Changes to a minibinder against the AbiEi antitoxin C-terminal domain-containing protein

The target is the AbiEi antitoxin C-terminal domain-containing protein from Eubacteriales.

Target sequence: MPELEIIMKKYPNAILTLNSAFYYYGLTDTIPDHYYVATPKSNRKIEDVRVKQIYENSNAFEMGKTTIEYDGVDITIYNEERLLIELIRNKRKFSFDLYKEIISNYRKLIHKMDMTQIMEYAYELPKTNMVMETIRLEIL

Starting binder sequence: MTEEQRRRLLIAYFDYLMANAYIRMNKDKAAKGDKGAIKRIEKLRKEEVKAKRQLEKEIRKLQ

Backbone model:
């Protein structure tokens, strides 16, 4: 059983986010150092060296949750629209080169994305003004 | 459609959505009589109309 499948089965209530999620969508060629998973703030700490746990407010945790197939494994992951918000509001968590790579790839993708959904996520999540301004100036 | 035309269309659409989002953020305060929120909504309504007109102009250029 591939390690990714083991992780998804062991943590069925977690949603892949950040570095690992960008990699699975092909938004970066940088192999993630951990499985980055979102869980609600009410969840216990995941004691697993393979996992980097990201606590999300319960009201925002489910927004953009979806399932995709990667190498024959069904993975629970945020959609590309939600991940754009996560990229920008978590900018400080990425090296400059990694952030710019992912921004550049979103620039190529933006015309195919659901702009109304992006705006709703920006509205509902923290740092709304900064996120909207960044999208306008650096992605569009 | 050229890439520049596509970009202008996306920016106009985004500006329309952004004005709408900012209006929504101020509606509760304005409903409670916050004069600053009321004035911000008035300004934002004008920006929303301007953005919509720009969007319509960009669409017409494609026809």
């Amino acid at each position: 059983m591939p390690e990714l499948e083991i992780i998804m089965k062991k943590y069925p209530n977690a949603i892949l986010t950040l570095n690992s999620a960008f990699y699975y969508y092909g938004l970066t060629d940088t192999i993630p150092d951990h499985y980055y998973v979102a869980t609600p703030k009410s969840n216990r700490k995941i004691e697993d060296v393979r996992v980097k746990q990201i606590y999300e407010n319960s009201n925002a945790f489910e927004m953009g949750k979806t399932t995709i197939e990667y190498d024959g494994v069904d993975i629970t992951i945020y959609n590309e629209e939600r991940l754009l918000i996560e990229l920008i509001r978590n900018k400080r968590k990425f090296s400059f080169d990694l952030y710019k790579e992912i921004i550049s790839n979103y620039r190529k993708l933006i015309h195919k994305m659901d702009m109304t959904q992006i705006m709703e996520y920006a509205y509902e999540l923290p740092k709304t003004n900064m996120v909207m301004e960044t999208i306008r100036l650096e992605i569009l | 459609m050229t890439e520049e035309q596509r970009r202008r269309l996306l920016i106009a659409y985004f500006d329309y959505l952004m004005a709408n989002a900012y209006i929504r953020m101020n509606k509760d305060k304005a409903a409670k009589g916050d004069k600053g929120a009321i004035k911000r909504i008035e300004k934002l309504r004008k920006e929303e109309v301007k953005a919509k007109r720009q969007l319509e102009k960009e669409i017409r250029k494609l026809q």

All structures and outcomes here are computed rather than measured, with each effect judged by comparing predicted interfaces.

1. Q: Is complex formation with the target favoured or disfavoured by L17A in the starting binder, our reference? A: Strongly disfavoured, in the prediction. L17, on the binder's first helix, lies against target M115 and M119, whereas alanine reaches only M119. Contacts shift elsewhere too, with binder R6 and L10 leaving target H111. Leucine probably supplies nonpolar bulk that seats the helix.

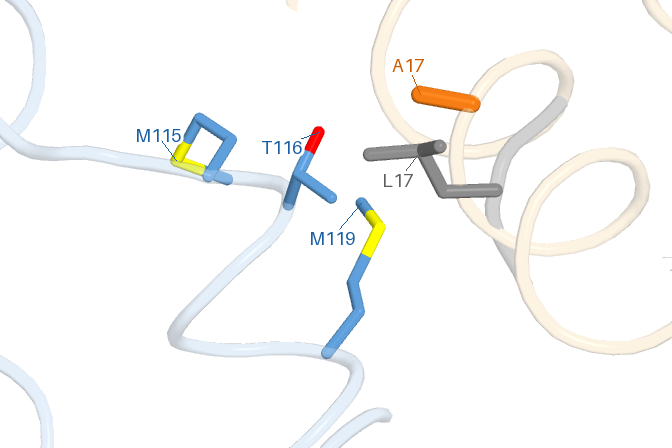
L17A beside target M115, T116 and M119, with the old side chain gray, the new one orange and target residues blue. Only one of the repeated predictions is pictured each time, with dashes for its possible hydrogen bonds; the description keeps to bonds found in a majority of the models.

2. Q: Would you expect F14S to help this binder engage the target? A: No, it is predicted to hinder engagement severely. Binder F14 nestles among target M115, M119, M132, I135, R136 and L140. With a small, polar serine there, the binder cannot be placed reliably, which suggests that the ring anchors it in this largely hydrophobic patch.

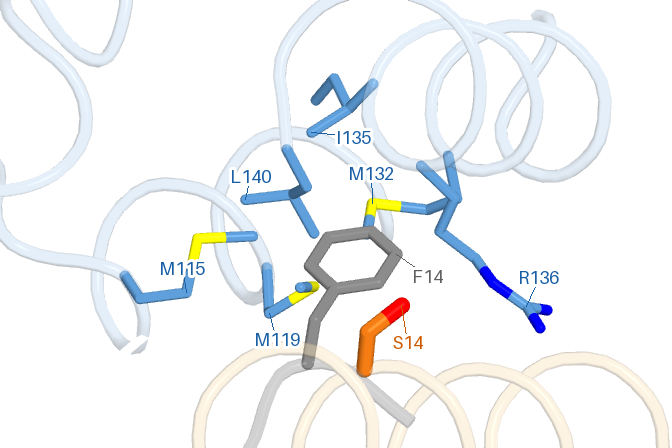
F14S with target M115, M119, M132, I135, R136 and L140.

3. Q: How would you characterise the effect of Y22G on binding? A: Unfavourable: predicted binding suffers. Binder Y22 hydrogen-bonds to target N129 and rests against it and M132, while glycine only grazes target Y123. Losing the ring's contacts is a likely cause, and glycine may also loosen the helix.

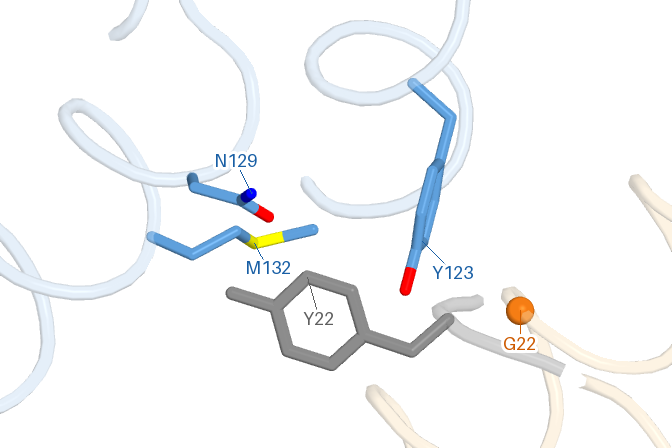
Y22G with target Y123, N129 and M132.

4. Q: Does F14L favour or disfavour complex formation? A: It strongly disfavours the modelled complex. Leucine keeps the position hydrophobic, yet no dependable binding arrangement emerges. The target patch around M119, M132 and I135 seems to need the size or flat shape of phenylalanine as well as its greasiness.

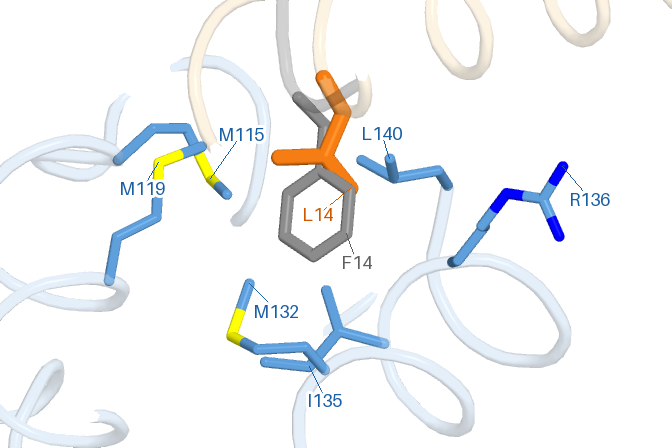
F14L with target M115, M119, M132, I135, R136 and L140.

5. Q: Should M18A help the binder engage the target? A: Yes, it is predicted to help. Binder M18, a helical turn from F14, leans on target M132, and alanine meets target M119 instead. A compact residue that suits a helix may let the surfaces settle together more easily. The M18A design becomes the reference.

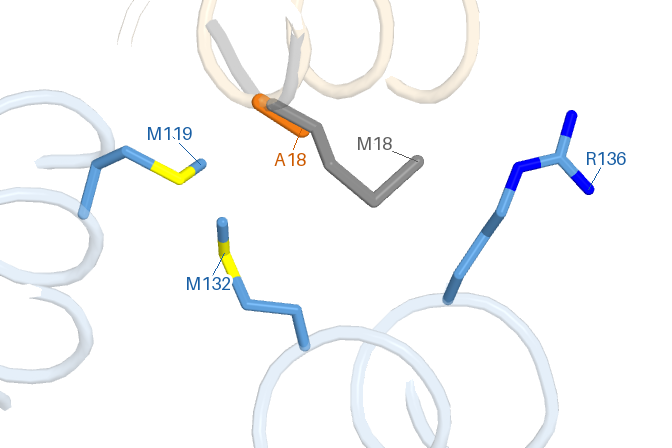
M18A with target M119, M132 and R136.

6. Q: What is the effect of I11F on binding? A: Unfavourable: computed binding weakens. Binder I11 touches target L140, in a loop. Phenylalanine keeps that contact and adds target R136, but binder R7 loses L140, and binder A18 and A21 lose target M119. The larger ring may nudge the helix out of position.

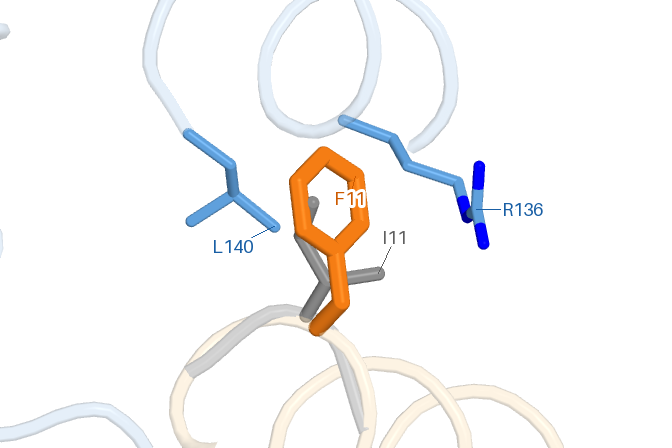
I11F with target R136 and L140.

7. Q: Is complex formation favoured or disfavoured by L62V? A: Neither; predicted formation is about the same. Position 62 sits near the end of the binder's second helix, where neither side chain makes lasting contact with the target. The change is not carried forward.

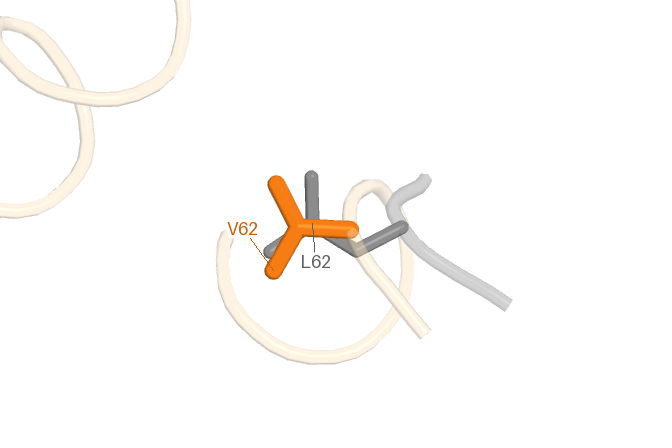
L62V, with no target residue near enough to draw.

8. Q: Would you expect A18E to help engagement? A: No, modelled engagement seems essentially unaffected. Glutamate trades alanine's contact with target M119 for one with M132 and a salt bridge to R136. Meanwhile binder A21 shifts from M119 to M132, and binder R7 leaves target L140. Gains and losses may cancel, and the reference keeps alanine.

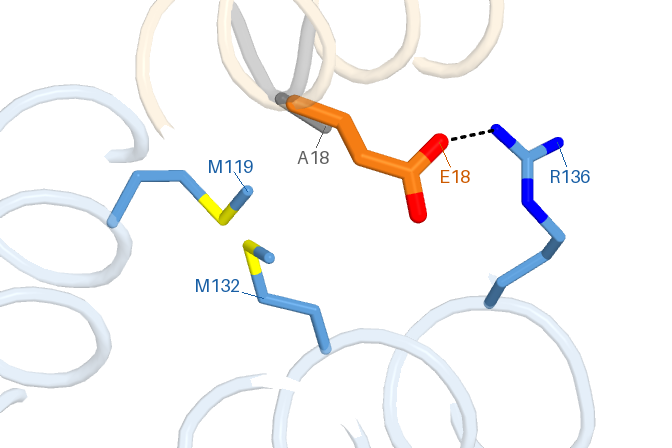
A18E with target M119, M132 and R136.

9. Q: How does M25Q affect binding to the target? A: Unfavourably: binding is expected to suffer. In the reference, binder M25 lies against target Y123 and T128. Glutamine retains only Y123, and the salt bridge from binder R24 to target E120 disappears. A polar amide apparently fits this surface less well than methionine does.

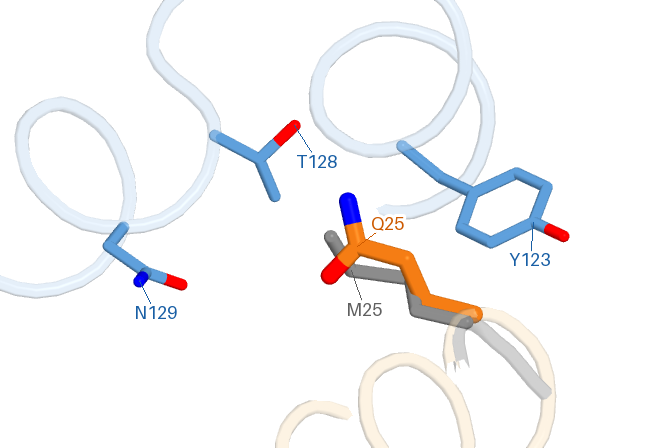
M25Q with target Y123, T128 and N129.

10. Q: Is the complex favoured or disfavoured by Y13R/L62V? A: Heavily disfavoured, as computed. In the reference, binder Y13 rests on target M115 and hydrogen-bonds to T116. Arginine holds neither steadily, while binder position 62 stays out of contact. The lost tyrosine contacts are a plausible cause, but this trial alone cannot separate the changes.

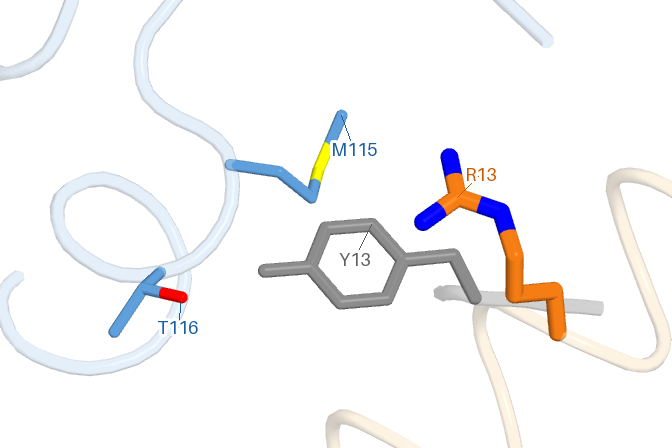
Y13R, from Y13R/L62V, with target M115 and T116.

11. Q: Would Y13R alone help the binder engage? A: No, it is predicted to hinder engagement. Arginine merely brushes target M115 and T116, probably a poor substitute for the ring and its hydroxyl. The penalty is smaller than in trial 10, although L62V alone is neutral, and the contacts do not clearly explain that gap.

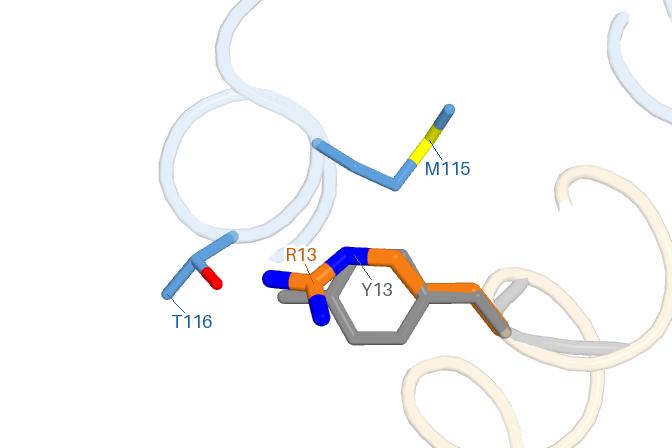
Y13R with target M115 and T116.

12. Q: How would you characterise the effect of A18V? A: Unfavourable: modelled binding declines. Valine touches target M132 in place of M119, and binder R24 loses target E120 and Y123. Since the longer glutamate is tolerated, size alone is an unlikely reason. Valine branches next to the backbone, which may suit this helical site poorly.

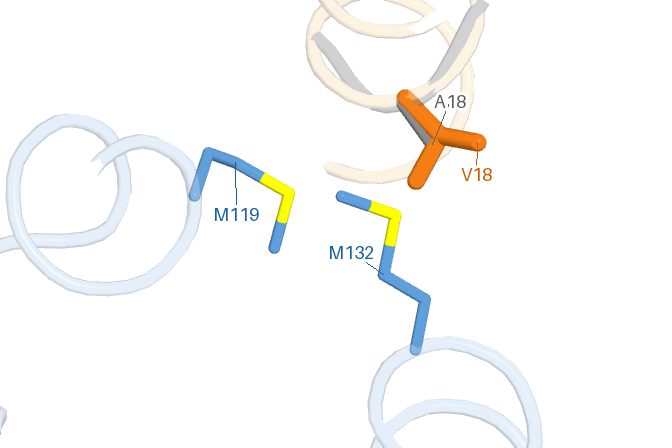
A18V with target M119 and M132.

13. Q: Does I11F/F14D favour or disfavour complex formation? A: The prediction strongly disfavours it. The binder has no trustworthy placement, so new contacts cannot be read. Aspartate puts a charge where binder F14 meets the hydrophobic patch, which is probably costly. However, I11F is unfavourable by itself, and the loss cannot be apportioned.

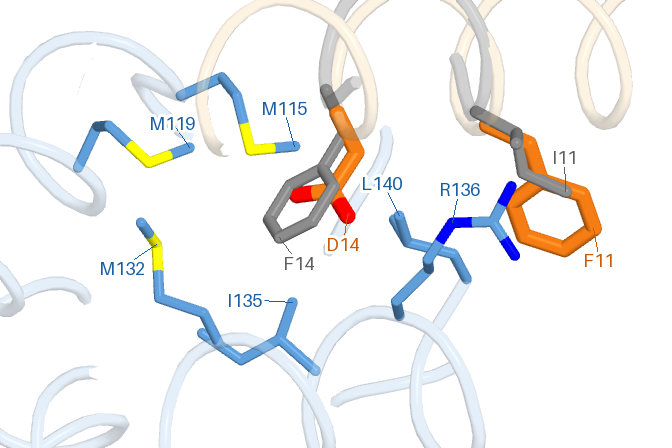
I11F/F14D laid onto the earlier design's pose, with target M115, M119, M132, I135, R136 and L140.

14. Q: Would you expect R6K to help this binder engage the target? A: No, predicted engagement hardly moves. Binder R6, early in the first helix, lies against target H111, whereas lysine finds no consistent partner. This peripheral contact appears to contribute little, and the reference keeps R6.

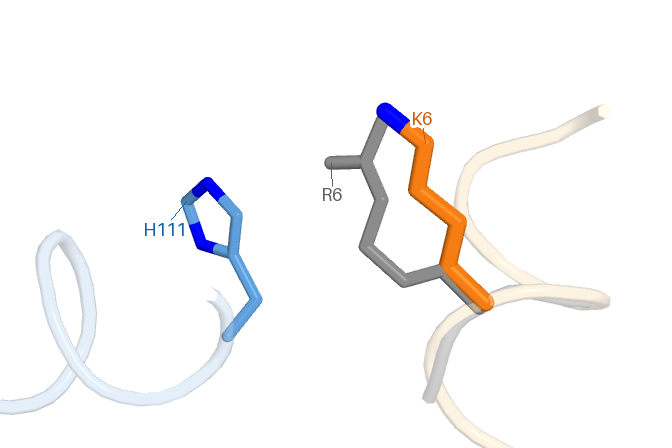
R6K with target H111.

15. Q: What does D15I do to binding? A: It is very unfavourable: predicted binding suffers greatly. Binder D15 forms a salt bridge with target R136, beside the patch that holds binder F14. Isoleucine cannot pair with that charge, and the binder's position becomes uncertain. The salt bridge probably helps fix the helix in place.

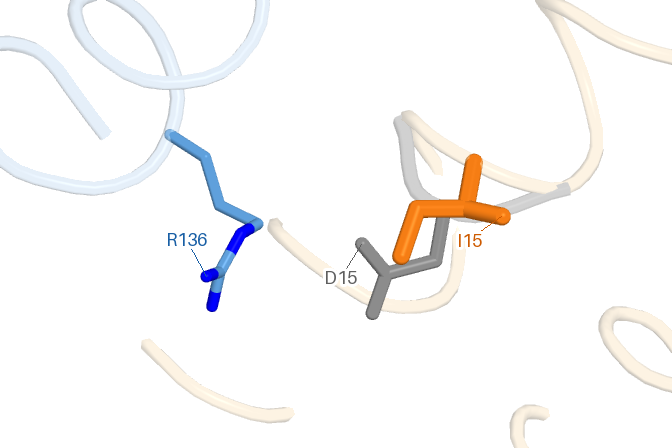
D15I with target R136.

16. Q: Is complex formation favoured or disfavoured by Y13K? A: Disfavoured, as modelled. Lysine still lies against target M115 but lacks tyrosine's hydrogen bond to T116. Binder R6 also loses target H111, and binder R24 loses target Y123. As with arginine, a flexible, positive chain seems a poor replacement for the ring.

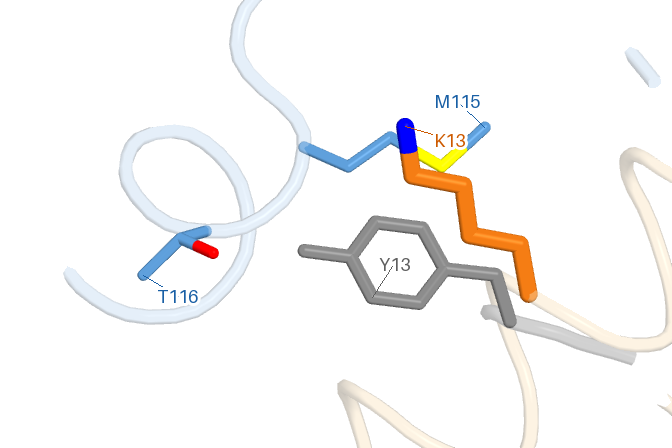
Y13K with target M115 and T116.

17. Q: Should Y22L help engagement? A: No, it is expected to hinder it. Leucine keeps target M132 and reaches Y123, but gives up both the packing and the hydrogen bond with N129. Together with the glycine result, this suggests that tyrosine's shape or hydroxyl offers something beyond nonpolar bulk.

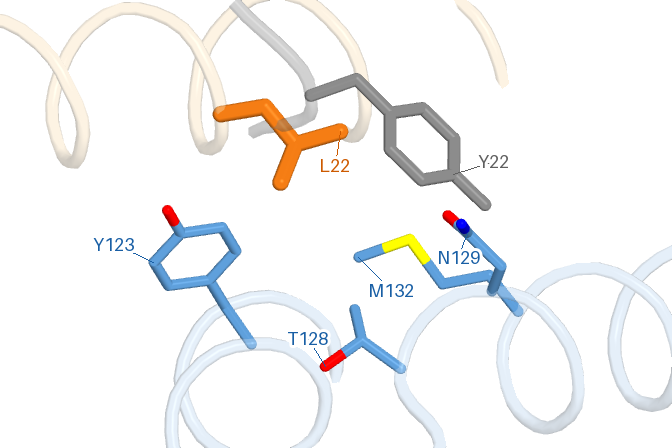
Y22L with target Y123, T128, N129 and M132.

18. Q: How would you characterise the effect of N20Q/A30L? A: Favourable: predicted binding improves. Both positions lie on the binder's first helix, and neither keeps contact with the target before or after. A hydrogen bond appears between binder D28 and target Y123, so the benefit may be indirect, perhaps through a steadier helix. Neither change can be credited alone, and both join the reference.

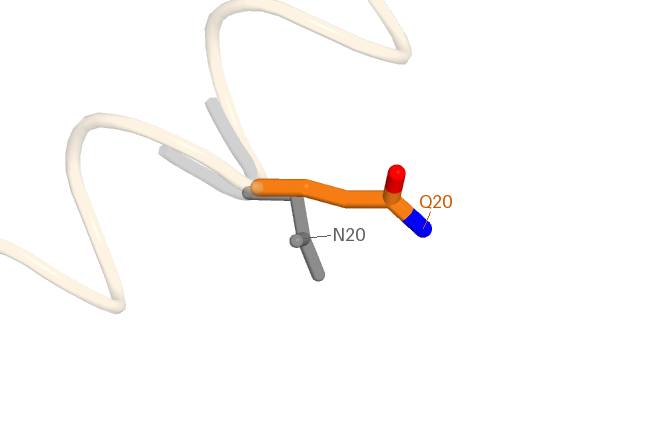
N20Q, from N20Q/A30L, with no target residue near enough to draw.

19. Q: Is complex formation favoured or disfavoured by A21L? A: Favoured, in the prediction. In the reference, binder A21 only skims target Y123 and M132. Leucine settles against both and against M119, apparently filling hydrophobic space that alanine leaves open. The change is kept.

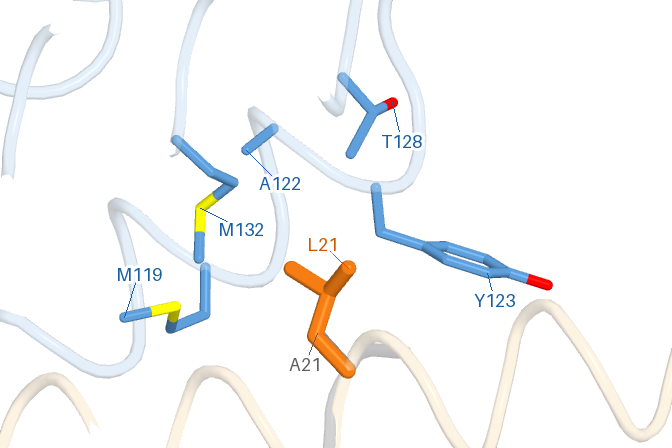
A21L with target M119, A122, Y123, T128 and M132.

The best design of the series carries M18A/N20Q/A21L/A30L. Its predicted binding is far better than that of the starting binder, and its interface is modelled with confidence.

Final binder sequence: MTEEQRRRLLIAYFDYLAAQLYIRMNKDKLAKGDKGAIKRIEKLRKEEVKAKRQLEKEIRKLQ

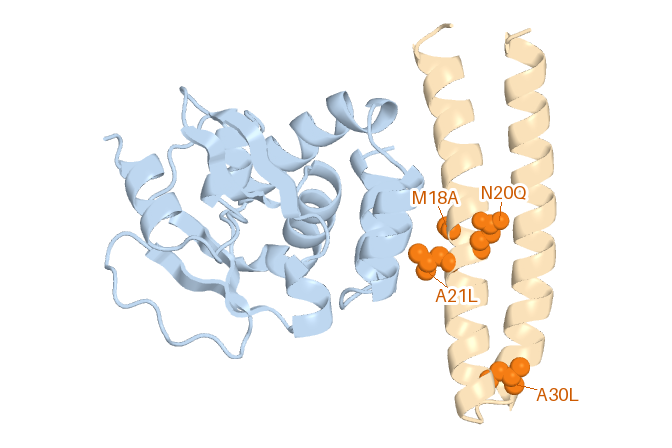
The whole final complex, with the target pale blue, the binder pale orange and the side chains that differ from the start as orange spheres.

Against this target, the predictions favour a helix that presents a mostly hydrophobic face to target M115, M119 and M132. At its centre, they favour binder F14 in the nonpolar patch, D15 paired with target R136, and L17 across target M115 and M119. Binder Y13, Y22 and M25 outperform their tested replacements, although the tyrosine hydrogen bonds are absent from the final model, so their packing may matter more.

The predictions also favour alanine or glutamate over methionine or valine at binder position 18, leucine at 21, and Q20 and L30 as a pair. At the edge of the final interface, binder R24 pairs with target E120 and E124, and binder D28 hydrogen-bonds to target Y123, though neither binder position is tested directly. Binder positions 6 and 62 tolerate the conservative changes tried singly. The predictions argue against shrinking binder F14 or L17, making D15 nonpolar, enlarging I11 to phenylalanine, placing a positive charge at 13, removing the ring at 22, or putting a polar amide at 25.